Q: The target is the UPF0398 protein LMHCC_0668 from Listeria monocytogenes serotype 4a: MKSIAVTGYKNFELGIFKKDADEAVYIKETIKRHLLPLVEDGLEWVIISGQLGIELWAGDVVAELKEEYPIKLAILEPFEKQSANWNEANQLWANEVLEKADYHAFITKRPYESPAQFAARDGFIIDNTDGALLVYDLEKEGSPKFFYDRALQAKEQANYYLECIDFYALQEVVDDMNQTF

The starting binder is a nanobody: QVQLQESGGGLVQPGGSLRLSCAASGFTVSDYAMSWVRQAPGEGREWVSGISDREGDTDYADSVKGRFTIARDNVKNTLYLLMDSLKSDDTAVYYCAKPNKDKPITSLWDRWSWGQGTQVTVSS

Here is the predicted structure of the unmutated complex.
Amino acid sequence: MKSIAVTGYKNFELGIFKKDADEAVYIKETIKRHLLPLVEDGLEWVIISGQLGIELWAGDVVAELKEEYPIKLAILEPFEKQSANWNEANQLWANEVLEKADYHAFITKRPYESPAQFAARDGFIIDNTDGALLVYDLEKEGSPKFFYDRALQAKEQANYYLECIDFYALQEVVDDMNQTF
Amino acid sequence: QVQLQESGGGLVQPGGSLRLSCAASGFTVSDYAMSWVRQAPGEGREWVSGISDREGDTDYADSVKGRFTIARDNVKNTLYLLMDSLKSDDTAVYYCAKPNKDKPITSLWDRWSWGQGTQVTVSS
């Protein structure tokens, strides 16, 4: 597997409002632990769309991993000016992740006009990756459901890799990181 | 005591508009990030929109971006959802939600306190 899409919940959806909230440490470690085995097995590209939340935290993780591994980050935004109306801290976060990307493009080369641009993003990403890693719990539906449903169809119809990181997996990382001797 | 009371739902034709209100008591709305969440019959909850504390930064689900606007009135201590260009897929119970800061991330929807909801029905 050469390329994987990473997506998941928005930070607002998780009830997390700052990129460096206490919860972010556990989220990033969880993403890292799931990416490392894939990197060791030949993964070359991580693809995100630049959405706030899981995707930007995954971008932070890839930027860190690039220091030790030959892994690359692609950012495929659905439309131009996706972050223009975000607050200053979130614009800075998005720009920091973008500065670490090896590839950046817009799926539609115009600003937001309709929800069809999100559908185009999801379709393009699934058609141009070998699989997806989602931070998404099937018992706790949310915004990742739309991408998940399309990725599941690709898995059932082809050899598309699909892995979901649920809250039990996240809790295991929380417990492991809080161990004391 | 925290209370959230949603209102403003109803029956509307496709292409129509509604304004939902959430009257809050027991806390100051601008001190918290607030959200609208919806649930269609037989389906899970879908986060719709949020507005941050004090600074008022907003975010929207992909399915409603450009059609819905979240706002708040700090004088009335009220959260709003302005819904335009309504579609049949927008039919749901709409809930106002306040975060529960002390709940673990693994609680997800339990990290939010909910109102009773208001029904929105979009049918031709």

Where do they meet?

A: The nanobody's CDR3 loop lies against target L14, I16, I27, F167 and L170. Its R111 forms a salt bridge with target E23 and hydrogen bonds to the backbone of target L14 and G15. CDR1 and CDR2 reach target F17 and F12, respectively, while the framework meets target K10, F12, F118 and R121, among others. Numbering is sequential along each chain and follows no antibody scheme. All structures and outcomes here are computed, and only experiments could confirm them.

Q: What does K101->P do in CDR3?

A: K101 has no steady target contact. The mutation is predicted to be beneficial, so this variant becomes the parent, the design that further mutations build on. Proline only grazes target E23 and may instead help by stiffening the loop. Target F12 also trades contact with binder D59 for binder A33.

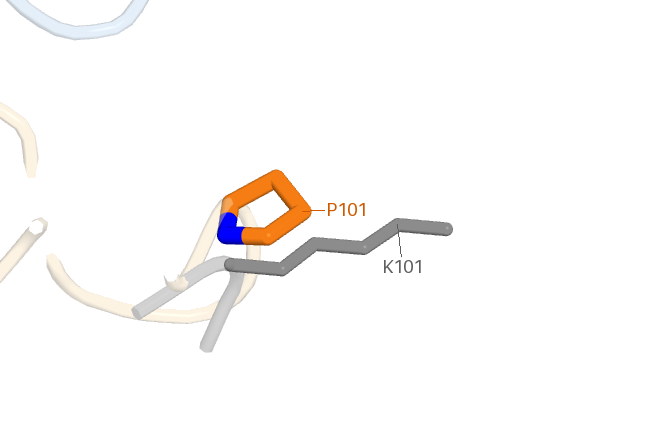
K101->P is shown with the old side chain gray and the new one orange; target residues, blue in close-ups, are too distant to appear here. In every panel, a dashed line is a polar contact in that particular model; the text counts only contacts that most of the models share.

Q: And W112->F, in the same loop?

A: In the parent, W112 rests against target F12, G15 and F17. The variant scores below the parent. Phenylalanine keeps only G15 of the three, so the smaller ring probably leaves the target's aromatic pair less covered.

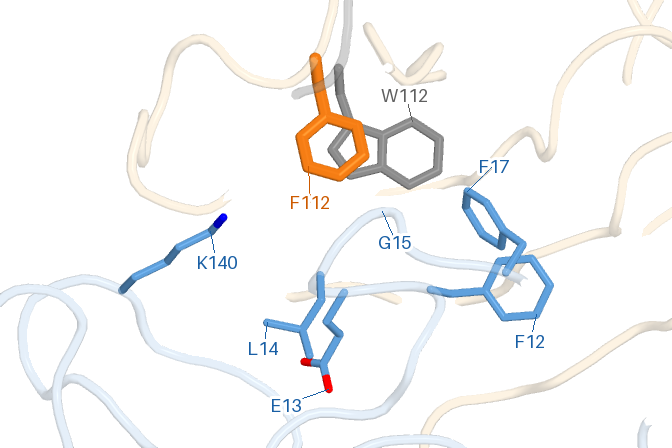
W112->F is shown with target F12, G15 and F17.

Q: What if L108->G accompanies W112->F?

A: CDR3's L108 packs against target L14, K140 and F167, and W112 against target F12, G15 and F17. The pair is expected to reduce affinity and is not kept. G108 merely brushes K140 and F167, and F112 again holds only G15, suggesting a cost in hydrophobic packing.

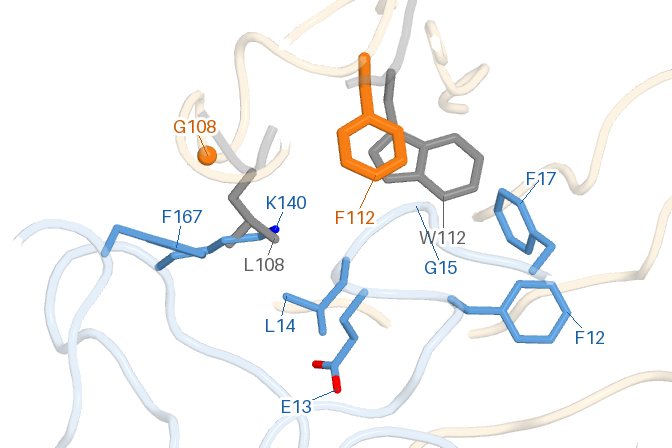
L108->G and W112->F appear with target F12, L14, F17 and F167.

Q: How about M34->I in CDR1 with W109->N in CDR3?

A: M34 lightly touches target F12, and W109 grazes target E141. The variant is far less likely to bind, by the model, and is dropped. No reliable binding arrangement emerges. Such faint contacts do not explain the loss, though either residue might support the nanobody's own structure.

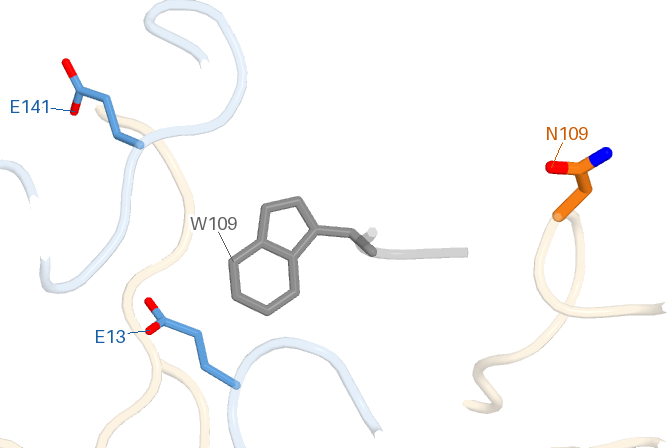
W109->N is laid onto the parent's pose beside target E13 and E141.

Q: What about A33->L, P99->V, L108->G and W112->F together?

A: CDR1's A33 contacts target F12 and F17, and CDR3's P99 contacts F17; L108 and W112 pack as before. The combination is predicted to stabilize the complex and becomes the parent. L33 spans target F12, G15 and F17, binder S52 gains both rings, and binder D59 regains F12. V99, G108 and F112 make only glancing contacts. Since the last two mutations were unfavorable as a pair, the changes at 33 and 99 apparently compensate, singly or jointly.

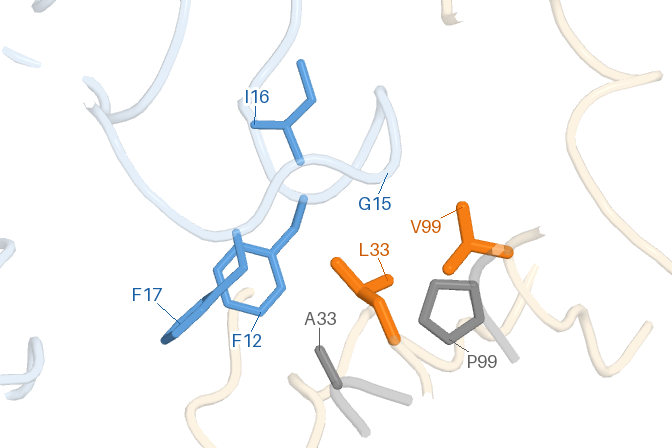
A33->L and P99->V are shown with target F12, G15, I16 and F17.

Q: What happens with V29->F and L33->G in CDR1?

A: V29 has no lasting target contact, while L33 covers target F12, G15 and F17. This variant scores above the parent and replaces it. F29 makes no steady contact either, and G33 hardly reaches F17, which binder V99 now packs against. Binder S52 loses F12, and binder D59 loses its salt bridge to target K10. The contacts offer no clear explanation; CDR1 may settle into a better shape.

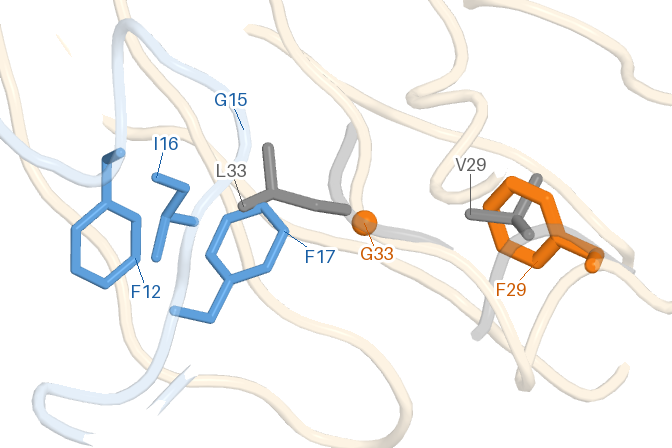
V29->F and L33->G appear with target F12, G15, I16 and F17.

Q: Does P104->S in CDR3 matter?

A: P104 has no consistent partner on the target. The mutation is predicted to be neutral, and the parent stays. Serine just skims target Q171, as suits a position at the interface's edge.

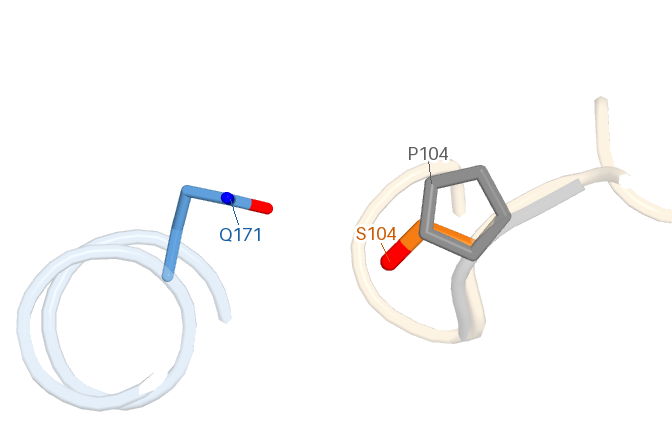
P104->S is shown beside target Q171.

Q: And G33->L with S52->R, D57->L and D59->E in CDR2?

A: G33 grazes target F17 and S52 packs against it. D57 and D59 contact target F12, and D57 hydrogen bonds to target N87. The set is expected to reduce affinity sharply and is discarded. All four new side chains touch F12, and E59 bonds to its backbone, but the N87 hydrogen bond disappears and binder V99 loses F17. Crowding is plausible, though no single mutation can be blamed.

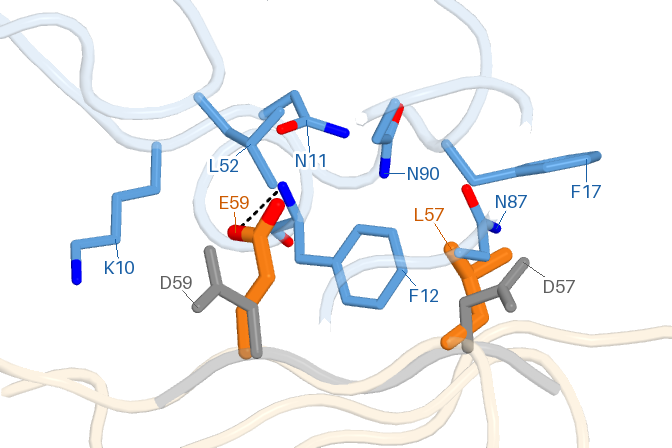
D57->L and D59->E are shown with target K10, F12, L52 and N87.

Q: What does T58->S do in CDR2?

A: T58 makes marginal contact with target F12. The variant scores about level with the parent, which is retained. Serine touches F12 just as lightly, so threonine's methyl group seems dispensable.

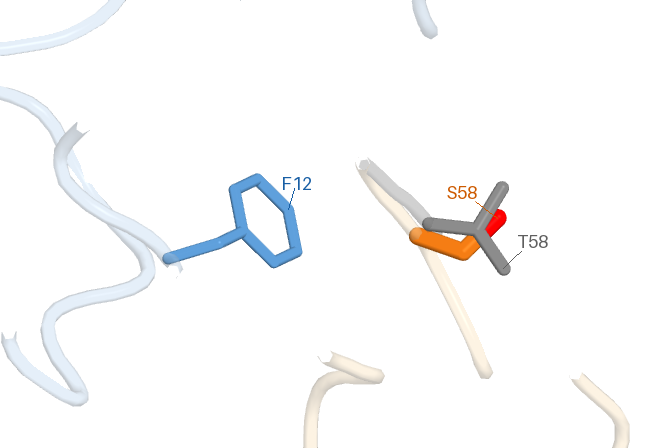
T58->S appears beside target F12.

Q: How do G33->A, R54->K, P104->S and G108->L fare?

A: G33 brushes target F17, and G108 target K140 and F167; P104 and CDR2's R54 lack steady contacts. The combination is predicted to be deleterious and is not carried forward. Yet A33 packs against F17, L108 meets target L14 and F167, and binder D59 recovers its salt bridge to target K10. These added contacts leave the decline unexplained.

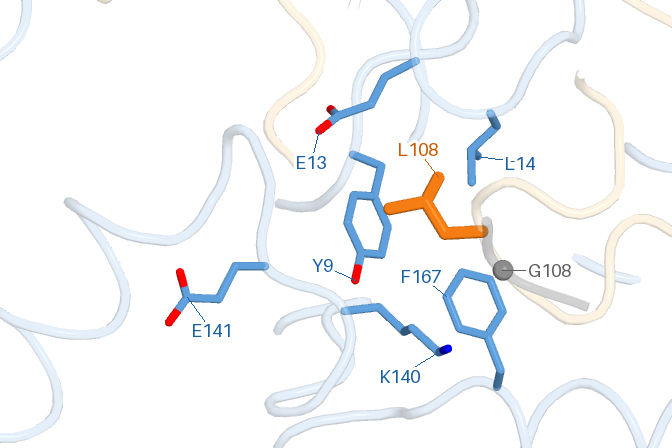
G108->L is shown with target L14, K140 and F167.

Q: What about I51->P and S52->R in CDR2?

A: I51 lightly touches target F12 and F17, and S52 sits against F17. The variant scores far below the parent, which stands. P51 grazes F17, R52 contacts both rings, and binder D57 gains a hydrogen bond to target N90. Proline may distort the backbone, or arginine may be too bulky here.

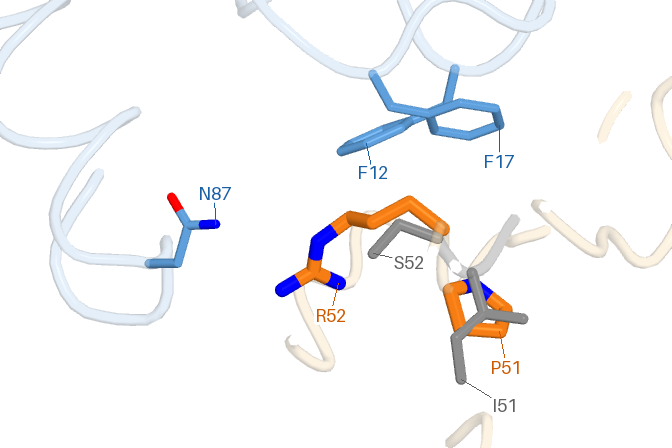
I51->P and S52->R appear with target F12, F17 and N87.

Q: And I105->Y in CDR3?

A: I105 nestles among target I16, E23, I27 and L170. Predicted affinity is essentially unchanged, so isoleucine stays. Tyrosine meets the same residues, suggesting that this largely hydrophobic patch accepts a ring without rewarding it.

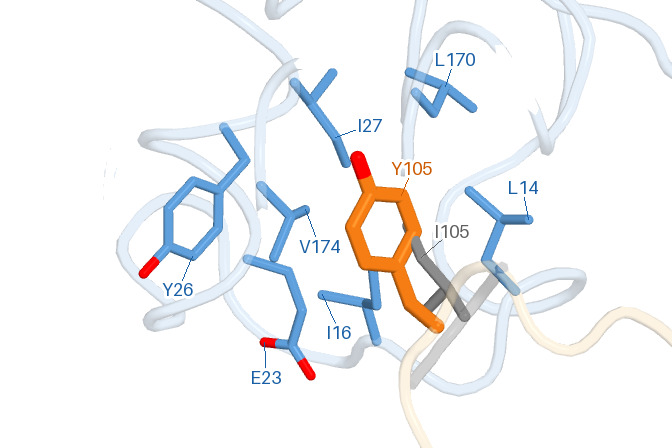
I105->Y is shown among target I16, E23, I27 and L170.

Q: What follows from S52->D, D59->N, G108->A and R111->N?

A: S52 contacts target F17, D59 contacts target F12, and G108 skims target K140 and F167. R111 bonds to target E23, L14 and G15. The set is predicted to destabilize the complex greatly and is dropped. D52 and N59 keep their packing and A108 meets F167, but N111 has no steady contact. Binder I105 and T106 also lose some packing. Losing arginine's reach and charge is a likely cause, though it is not isolated.

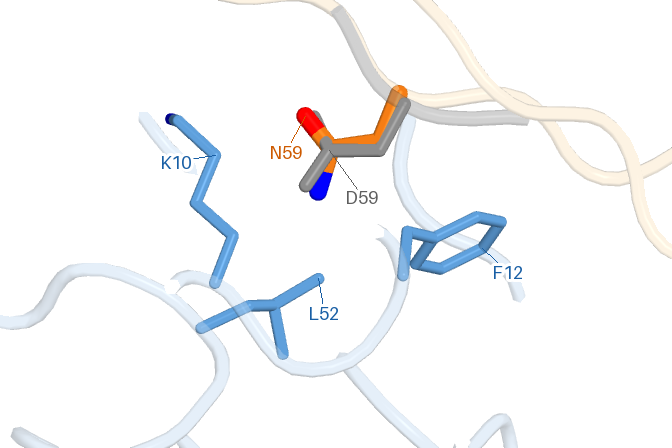
D59->N is shown with target K10, F12 and L52.

Q: How about D59->L, P101->K, W109->Q and R111->W?

A: D59 lies against target F12 and W109 against target K140. P101 grazes target E23, the salt bridge partner of R111. By the model, this variant is much less likely to bind, and the parent remains. Its placement is too uncertain to assign contacts. Tryptophan cannot replace arginine's charge, and the earlier proline gain is undone; both may contribute.

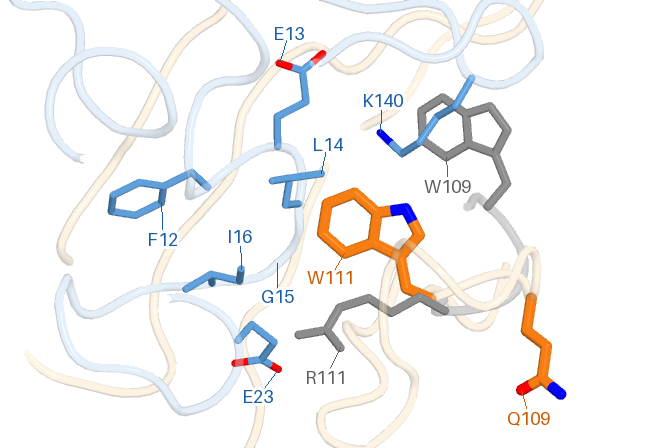
R111->W and W109->Q are laid onto the parent's pose with target L14, G15, E23 and K140.

Q: What of G50->I in CDR2 with I105->M, T106->L and R111->T in CDR3?

A: G50 brushes target F12, while I105 and R111 hold the contacts already described. T106 packs against target F167, L170 and Q171 and hydrogen bonds to Q171. The combination is predicted to be strongly deleterious and is rejected. No dependable pose results. It may suffer from lost polar bonds at 106 and 111, or from added bulk at 50.

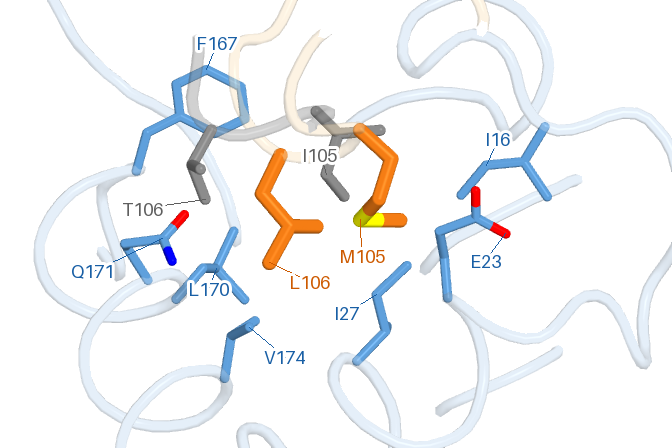
I105->M and T106->L appear with target I16, I27, F167, L170 and Q171.

Q: And G33->W with T106->Y?

A: G33 scarcely touches target F17, and T106 has its packing and its bond to target Q171. The pair is expected to reduce affinity and is set aside. W33 covers target F12 and F17, while binder S52 loses F17. Y106 contacts target F167, Q171 and V174 without the hydrogen bond. Either large ring may displace a better interaction.

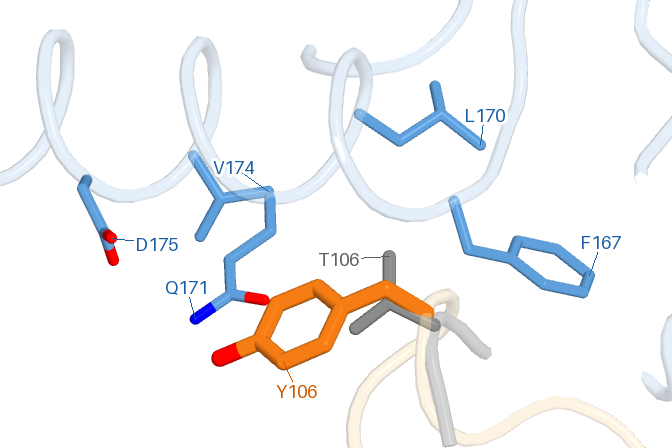
T106->Y is shown with target F167, L170, Q171 and V174.

Q: What does S52->T do by itself?

A: S52 rests on target F17. The variant scores below the parent, so serine stays. Threonine adds contact with target F12, and binder D59 regains its salt bridge to target K10. Those gains do not account for the result; the branched side chain may fit awkwardly.

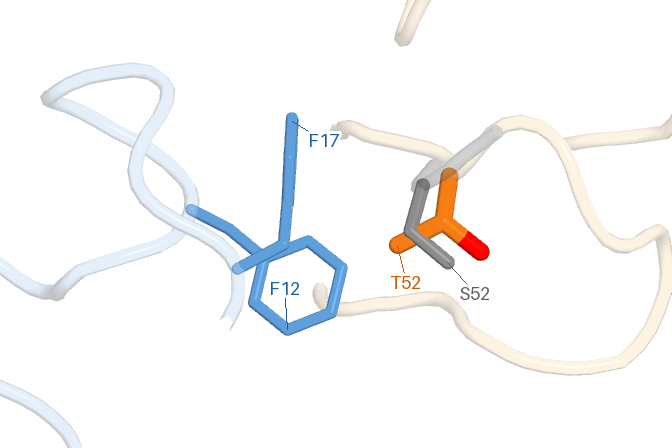
S52->T appears with target F12 and F17.

Q: Which design comes out best overall?

A: The one carrying V29->F, A33->G, P99->V, K101->P, L108->G and W112->F. It scores far above the start, and its interface is predicted with confidence. Its sequence is: QVQLQESGGGLVQPGGSLRLSCAASGFTFSDYGMSWVRQAPGEGREWVSGISDREGDTDYADSVKGRFTIARDNVKNTLYLLMDSLKSDDTAVYYCAKVNPDKPITSGWDRFSWGQGTQVTVSS

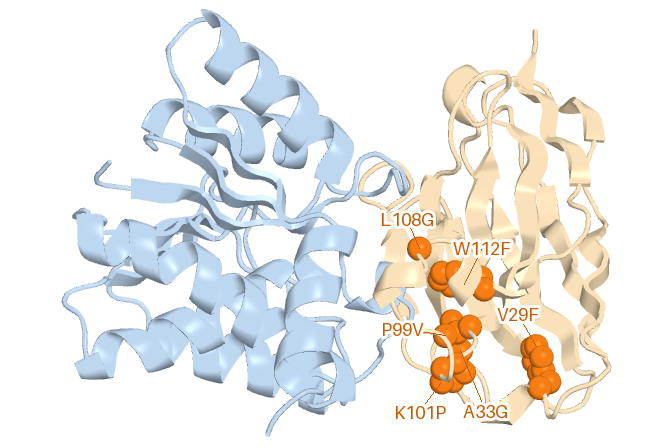
The whole final complex is shown with the target pale blue, the binder pale orange and side chains that differ from the start as orange spheres.

Q: What does this target want from a binder?

A: In CDR3, the predictions favor arginine at 111 for target E23 and the nearby backbone, and threonine at 106 for target Q171, although neither is mutated alone. Isoleucine or tyrosine at 105 suits the hydrophobic patch around target I27 and L170, and proline is favored at 101. W109, against target K140, is worth keeping, since both variants replacing it fall far behind, albeit with other mutations.

Around target F12 and F17, the predictions favor compact binder residues: serine at 52, and G33 with V99 in the combination reached here. Binder D57 adds a hydrogen bond to target N87. Framework W47, Y60, D62 and K65 also carry the interface, with D62 pairing with target K10 and R121, but no variant tests them.

The predictions argue against enlarging position 52, crowding CDR2, or giving up CDR3's polar bonds. They also discourage adding contacts for their own sake, because several variants touch more of the target and still score below their parent.